The target is a nucleoside diphosphate kinase regulator from Alphaproteobacteria: MARTSRPPVTIASDTLDRLERLAEGAMARNPDLADRLLTELARARVLPPERMPEDVAGIGSAVTFRDETTGREQTVVLAWPEDADIAAGRASVLTPIGVALIGLRAGARFPWDTRAGETRELTVLAVGRADPVTPAA

The starting binder is a nanobody: QVQLVESGGGLVQAGDSLRLSCAASGRTDSLLVMGWFRQAPGKERERVASILVPGGGTDYADSVKGRFTISRDNAKRTLYLQMNTLKPEDTAVYYCAATTFSNKAYWGQGTQVTVSS

Folding the sequences together gives this model.
């Protein structure tokens, strides 16, 4: 049974140019990753920022995903490379997981290759803001 | 749909330690971020620490780095704040907070921490 292995990607128009420049700037140092990011951006649906769905992962989104084989869940925050912080769970968009998650909607399934060469299926469970909203005083 | 109840506040002396707890109940399977906030008299509420759920990434306000530790026990659905080397400026009402995947925020009623010199 054939399954769709590459979910739709939606990118805000105001971040698309920066993502493209970031990938182009990384081409000399990490050509495989840069090419993967450019490939995802080239197929992306582009919307103005005010039209972006709240459940689509962008820079600053907290994204929870699950490995469907193990049941393990993890939440990362997508970040520009200069804002990455492993201890805080902020993953650079210029990493394999960042390239895989950027622009995905909650419910999306995406492939993930283990170091053993197996392809696993991961599911985006949730996309939201990384910081709590302060209640009115 | 999520209820948060803090405990563990009290009156302590500068240099003491205190551990706050926050019991979460209801639909906790949709939690994305939990955290501790505090509000001193006459000041705006400020973030103290946050933790990603699941995955456990943690972030701290500069004023508490190295002194406070946030942690979570998944089995007990309980969030903790270990506060060491307390100072009078840590005096505040401390609130547990959580955000769901739909960006809805939930807050506890708060617990008073008072640090005397």

All structures and effects on binding here are a prediction model's estimates, presumably reasonable but not measured. Numbering runs sequentially along each chain and follows no antibody scheme.

The nanobody's CDR2 lies against target T75, V77 and A87 to G89, and its D59 forms a salt bridge with target R90. CDR1, CDR3 and framework residues F37, R45 and W107 follow the target's C-terminal stretch from A126 to P135. Each trial makes replacements in the binder and is compared with the parent, the best design so far.

## Trial 1

Problem: What does V33L+L52H+F101Q do? V33 rests on target A130, L52 on target T75, V77 and G89, and F101 on target A126.

Solution: The calculation strongly disfavors it and finds no reliable pose. Lost hydrophobic packing may matter, but no replacement can be singled out.

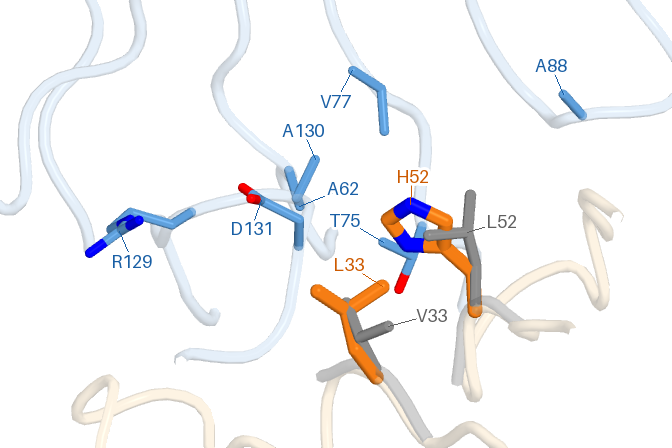
L52H and V33L overlaid on the parent's pose near target T75, V77 and A130, with old side chains gray, new ones orange and target residues blue. Each close-up shows one of several predicted models, with close polar atoms joined by dashes; the description keeps to bonds found in a majority of the models.

## Trial 2

Problem: Binder N103 contacts target G128 and R129, hydrogen bonding to the latter's backbone. How does N103L fare?

Solution: Predicted affinity is much lower, with no dependable placement. Leucine is similar in size but its side chain cannot make that bond, a likely cause.

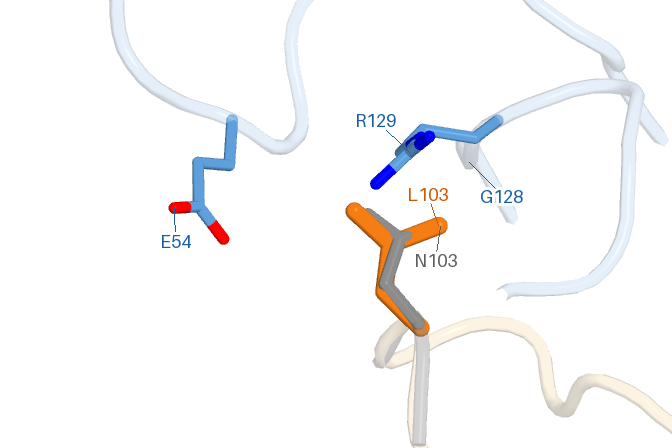
N103L overlaid on the parent's pose by target E54, G128 and R129.

## Trial 3

Problem: G55 grazes target T75, and T99 grazes target D131 to V133. What follows from G55F+T99A?

Solution: It underperforms badly in silico, and its position becomes uncertain. Phenylalanine may crowd the CDR2 turn, though losing the threonine could also matter.

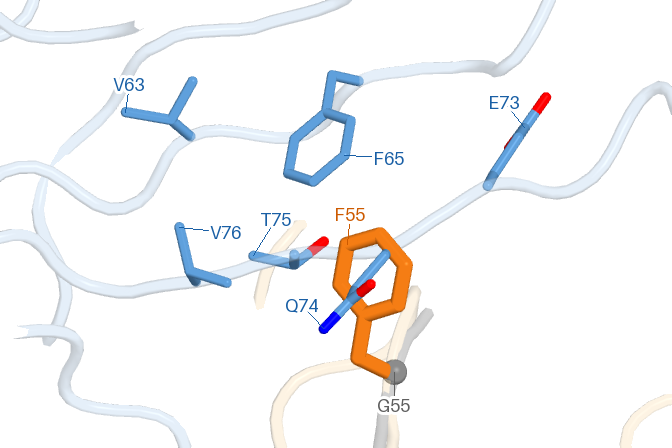
G55F overlaid on the parent's pose near target E73 to V76.

## Trial 4

Problem: G57 lightly brushes target A87, A88 and G89. What happens with G57T?

Solution: The modelled interaction gets far weaker, with no trustworthy pose. The loop probably needs glycine's small size or its backbone freedom.

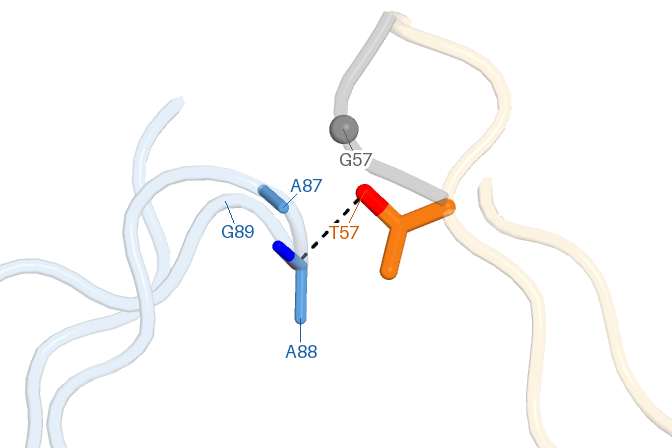
G57T beside target A87, A88 and G89.

## Trial 5

Problem: What about V53Q+G57H? V53 only skims target T64 and T75, as G57 does target A87 to G89.

Solution: The pair is heavily disfavored by the calculation and cannot be placed reliably. Losing the glycine might suffice, so little is learned about position 53.

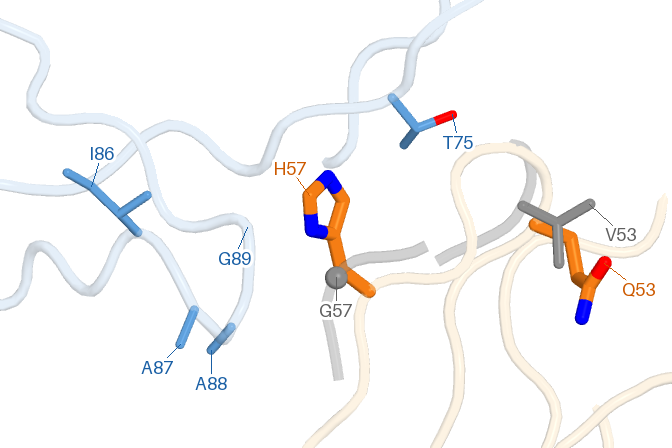
G57H and V53Q near target T75 and I86 to G89.

## Trial 6

Problem: G57 borders target A87 to G89, and F101 leans on target A126. How does G57S+F101P compare?

Solution: Predicted affinity falls steeply, and docking is uncertain. Even serine may be too much at 57, or proline may distort CDR3.

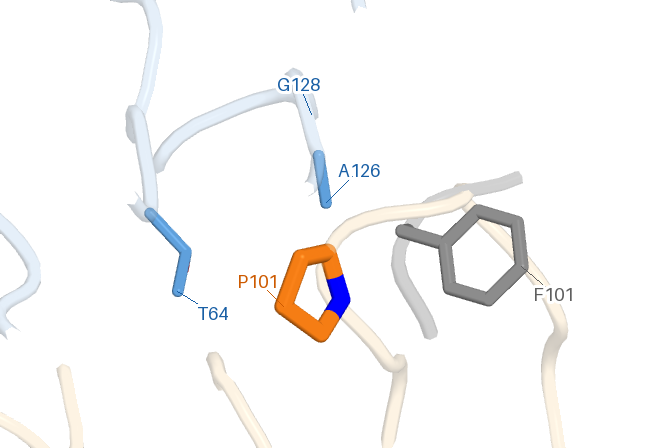
F101P near target T64, A126 and G128.

## Trial 7

Problem: P54 contacts target T64 and E73 and hydrogen bonds through its backbone to target T75, while V53 and G57 touch only lightly. What does V53S+P54Y+G57L do?

Solution: The modelled interaction weakens greatly, leaving no credible pose. The missing glycine is again a suspect, which leaves the other replacements hard to judge.

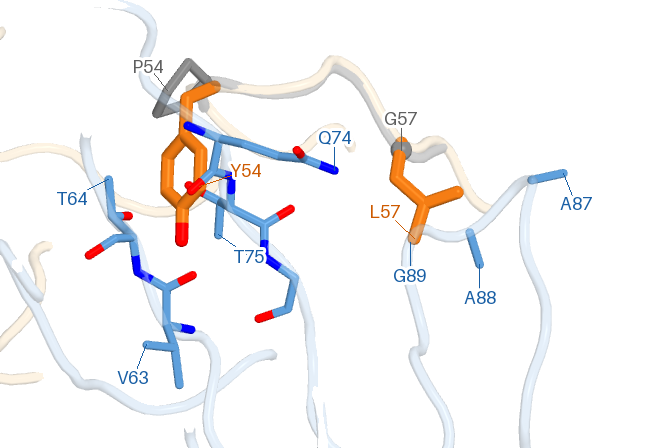
P54Y and G57L overlaid on the parent's pose near target T64, T75 and A87 to G89.

## Trial 8

Problem: L52 covers target T75, V77 and G89, G57 skirts target A87 to G89, and N103 bonds to target R129. What comes of L52H+G57R+N103Y?

Solution: It underperforms by a wide margin in silico, without a settled pose. It alters 57 and 103, each already sensitive on its own.

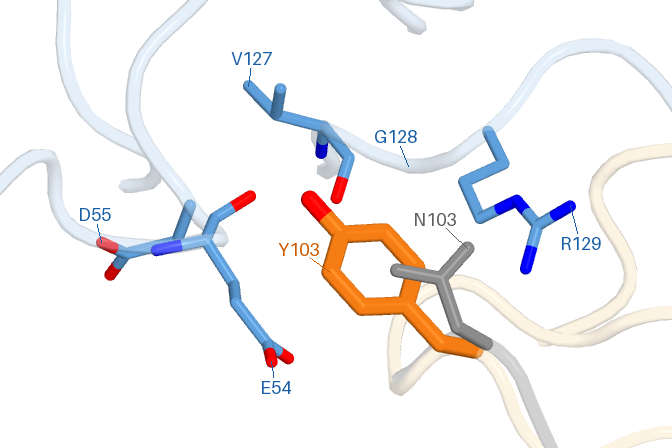
N103Y overlaid on the parent's pose near target E54, G128 and R129.

## Trial 9

Problem: V33 meets target A130, V53 skims target T64 and T75, and P54 bonds to T75. How does V33I+V53W+P54Q fare?

Solution: Predicted affinity is about unchanged, and the parent stays. I33 keeps the A130 contact, W53 has no steady partner, and Q54 only brushes target E73 and T75. Proline and its hydrogen bonding seem dispensable, unless the other replacements compensate.

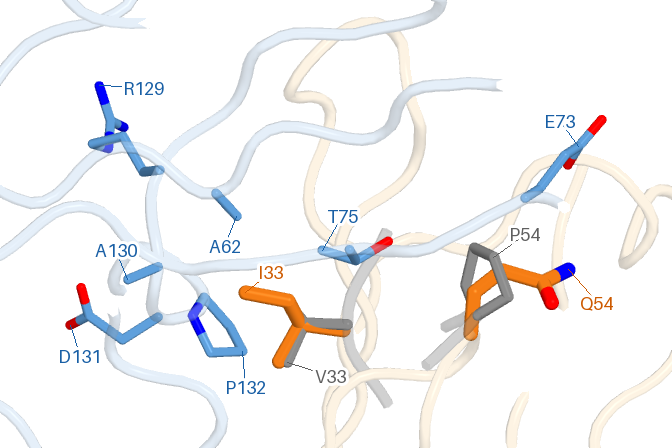
P54Q and V33I near target E73, T75 and A130.

## Trial 10

Problem: L52 lies across target T75, V77 and G89. What does L52T do alone?

Solution: The calculation strongly disfavors it and cannot place it with confidence. Threonine, shorter and more polar, probably covers this patch too poorly.

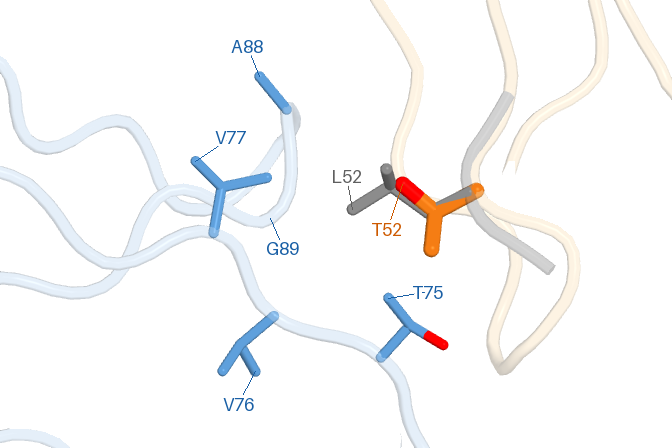
L52T overlaid on the parent's pose near target T75, V77 and G89.

## Trial 11

Problem: P54 sits against target T64, E73 and T75, F101 against target A126, and A105 just reaches target V133. What follows from P54L+F101R+A105G?

Solution: The modelled interaction gets far stronger, and this becomes the parent. L54 rests on target E73 and Q74 without the T75 bonding, R101 keeps A126, and G105 still grazes V133. Binder T99 gains a hydrogen bond to the V133 backbone, while binder D59 leaves target A88. Arginine may suit the acidic E73 nearby, but the credit cannot be divided.

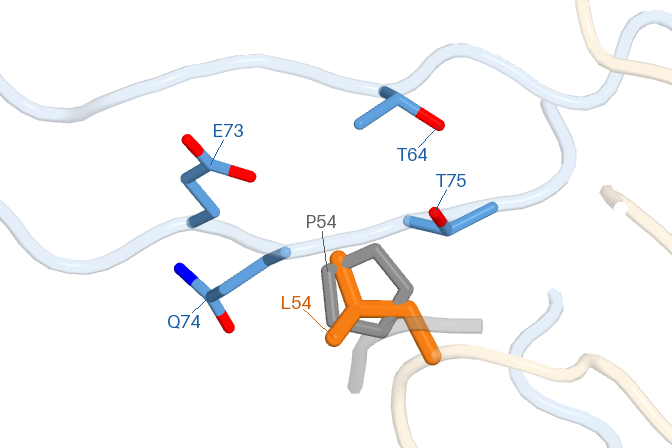
P54L beside target T64, E73, Q74 and T75.

## Trial 12

Problem: L52 now rests on target V77, L54 on target E73 and Q74, and T58 bonds backbone to backbone with target A87. What about L52Y+L54A+T58V?

Solution: Predicted affinity is lower, so the parent stays. Y52 adds target T75 and a hydrogen bond to the target A130 backbone, A54 restores a backbone bond with T75, and V58 keeps the A87 bond. These contacts do not explain the decline.

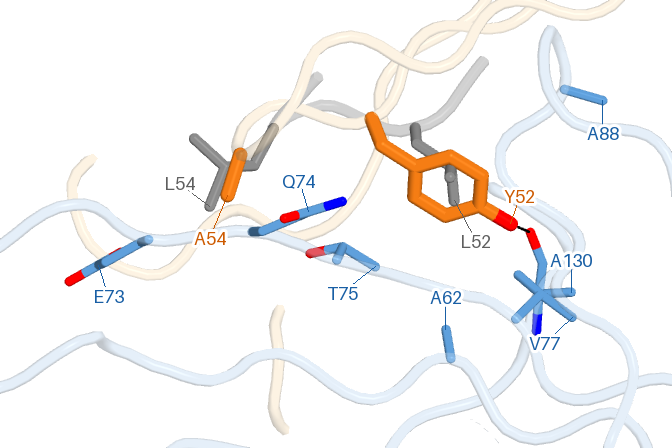
L52Y and L54A near target E73 to T75, V77 and A130.

## Trial 13

Problem: G35 just reaches target P132, and L52 contacts target V77. How does G35T+L52I compare?

Solution: It outperforms in silico and becomes the parent. I52 spans target T75, V77 and G89, while T35 brushes target A130 to P132. Binder D59 regains target A88, though binder T99 loses its V133 bond. Fuller coverage by isoleucine is a plausible reason, but neither replacement is tested alone.

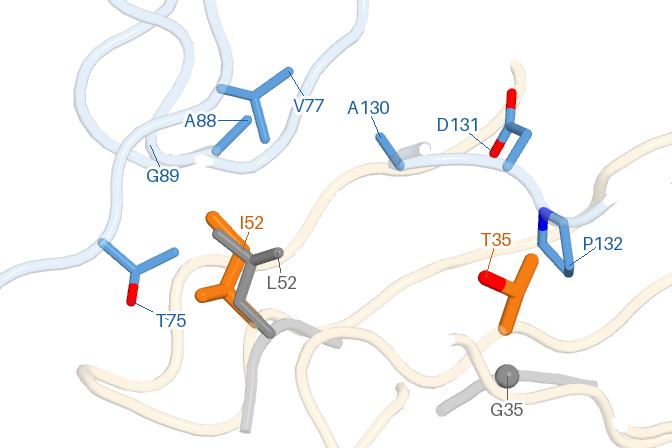
L52I and G35T near target T75, V77, G89 and A130 to P132.

## Trial 14

Problem: T58 holds target A87 through a backbone hydrogen bond. What happens with T58N?

Solution: The modelled interaction becomes much weaker. The bond survives and binder R47 gains target D131, but binder L54 loses target E73 and Q74. Threonine may help set the shape of CDR2, so changing it could disturb contacts further along.

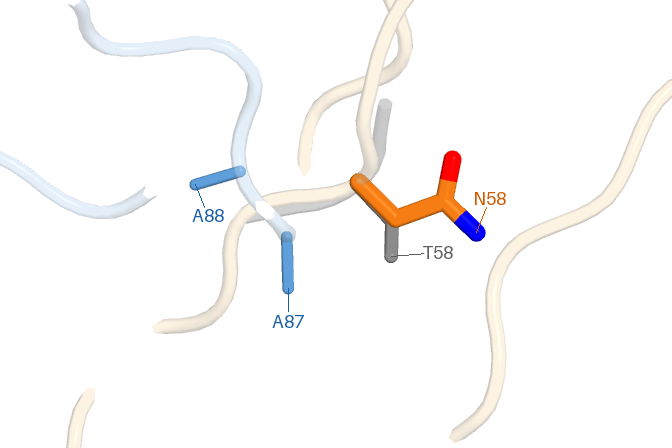
T58N beside target A87 and A88.

## Trial 15

Problem: V33 meets target A130, G57 borders target A87 to G89, and D59 pairs with target R90 while lying near the like-charged target D85. What does V33I+G57D+D59R do?

Solution: It is strongly disfavored by the calculation, with no reliable pose. Both the lost glycine and a positive charge facing R90 could contribute. V33I, tolerated in trial 9, is less suspect.

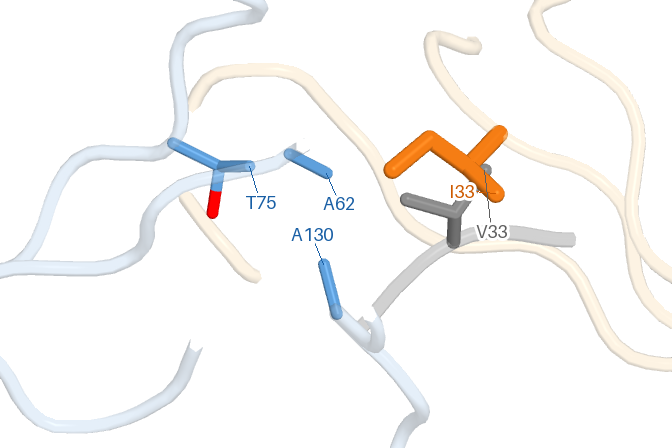
V33I near target A62, T75 and A130.

## Trial 16

Problem: G105 makes only slight contact with target P132. How does G105S fare?

Solution: Predicted affinity is higher, and this becomes the parent. S105 nestles against target P132 and V133 and hydrogen bonds to the V133 backbone. Binder A97 gains P132 and binder T99 gains target R129, while binder R45 loses target T134. The small hydroxyl side chain probably helps anchor the target's tail.

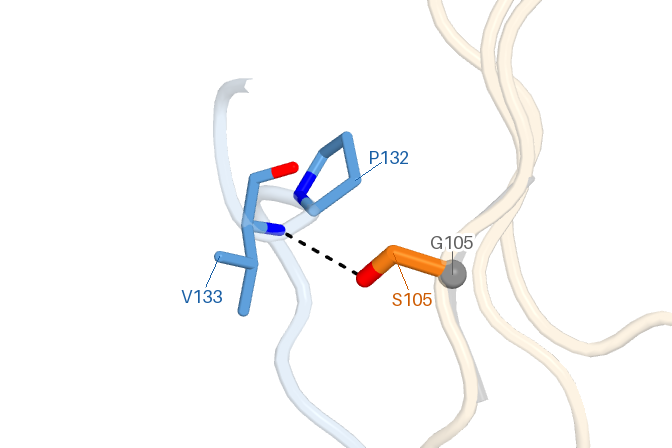
G105S beside target P132 and V133.

## Trial 17

Problem: L32 fits against target A62 and G128. What comes of L32N?

Solution: It underperforms severely in silico, and its placement is uncertain. These small target residues offer a mostly nonpolar surface that presumably suits leucine better than an amide.

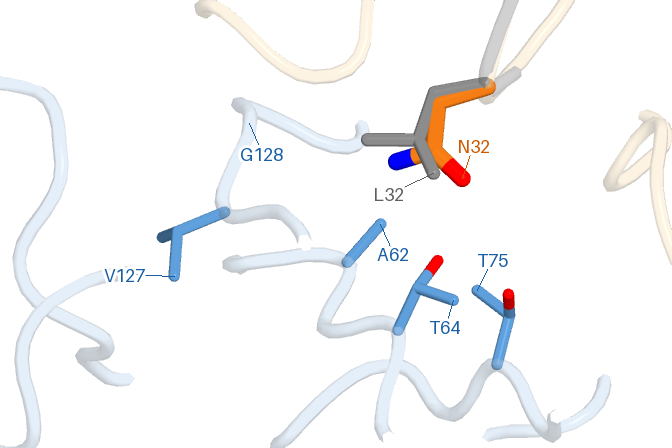
L32N overlaid on the parent's pose near target A62, T64 and G128.

## What the target wants

The best design comes from trial 16 and differs from the start by G35T+L52I+P54L+F101R+A105S. Its predicted affinity is far higher, and its interface is modelled with confidence.

Final sequence: QVQLVESGGGLVQAGDSLRLSCAASGRTDSLLVMTWFRQAPGKERERVASIIVLGGGTDYADSVKGRFTISRDNAKRTLYLQMNTLKPEDTAVYYCAATTRSNKSYWGQGTQVTVSS

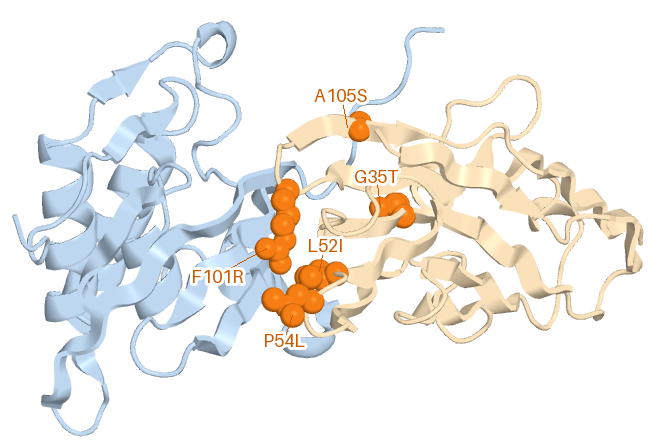
The final complex, with the target pale blue, the binder pale orange and side chains that differ from the start as orange spheres.

The predictions favor aliphatic side chains on the target's strands: binder L32 over target A62 and G128, and binder I52 over target T75, V77 and G89. Binder L54 lies on target E73 and Q74, though its own contribution is not isolated.

Along the C-terminal stretch, they favor small polar side chains that can reach the backbone. Binder T99 and N103 bond to target R129, and binder S105 and W107 to target V133, while binder F37, A97 and W107 surround target P132. Of the retained replacements, only serine at 105 is shown to help on its own.

Salt bridges complete the final model, joining binder R101 to target E73, binder R47 to target D131, and binder D59 to target R90, though none is tested separately.

The predictions favor keeping binder G57, since every variant without it fares far worse, and binder T58, whose backbone bonds to target A87. They argue against asparagine at 32 or 58, threonine at 52 and leucine at 103, and against assuming that a lightly touching residue is free to change.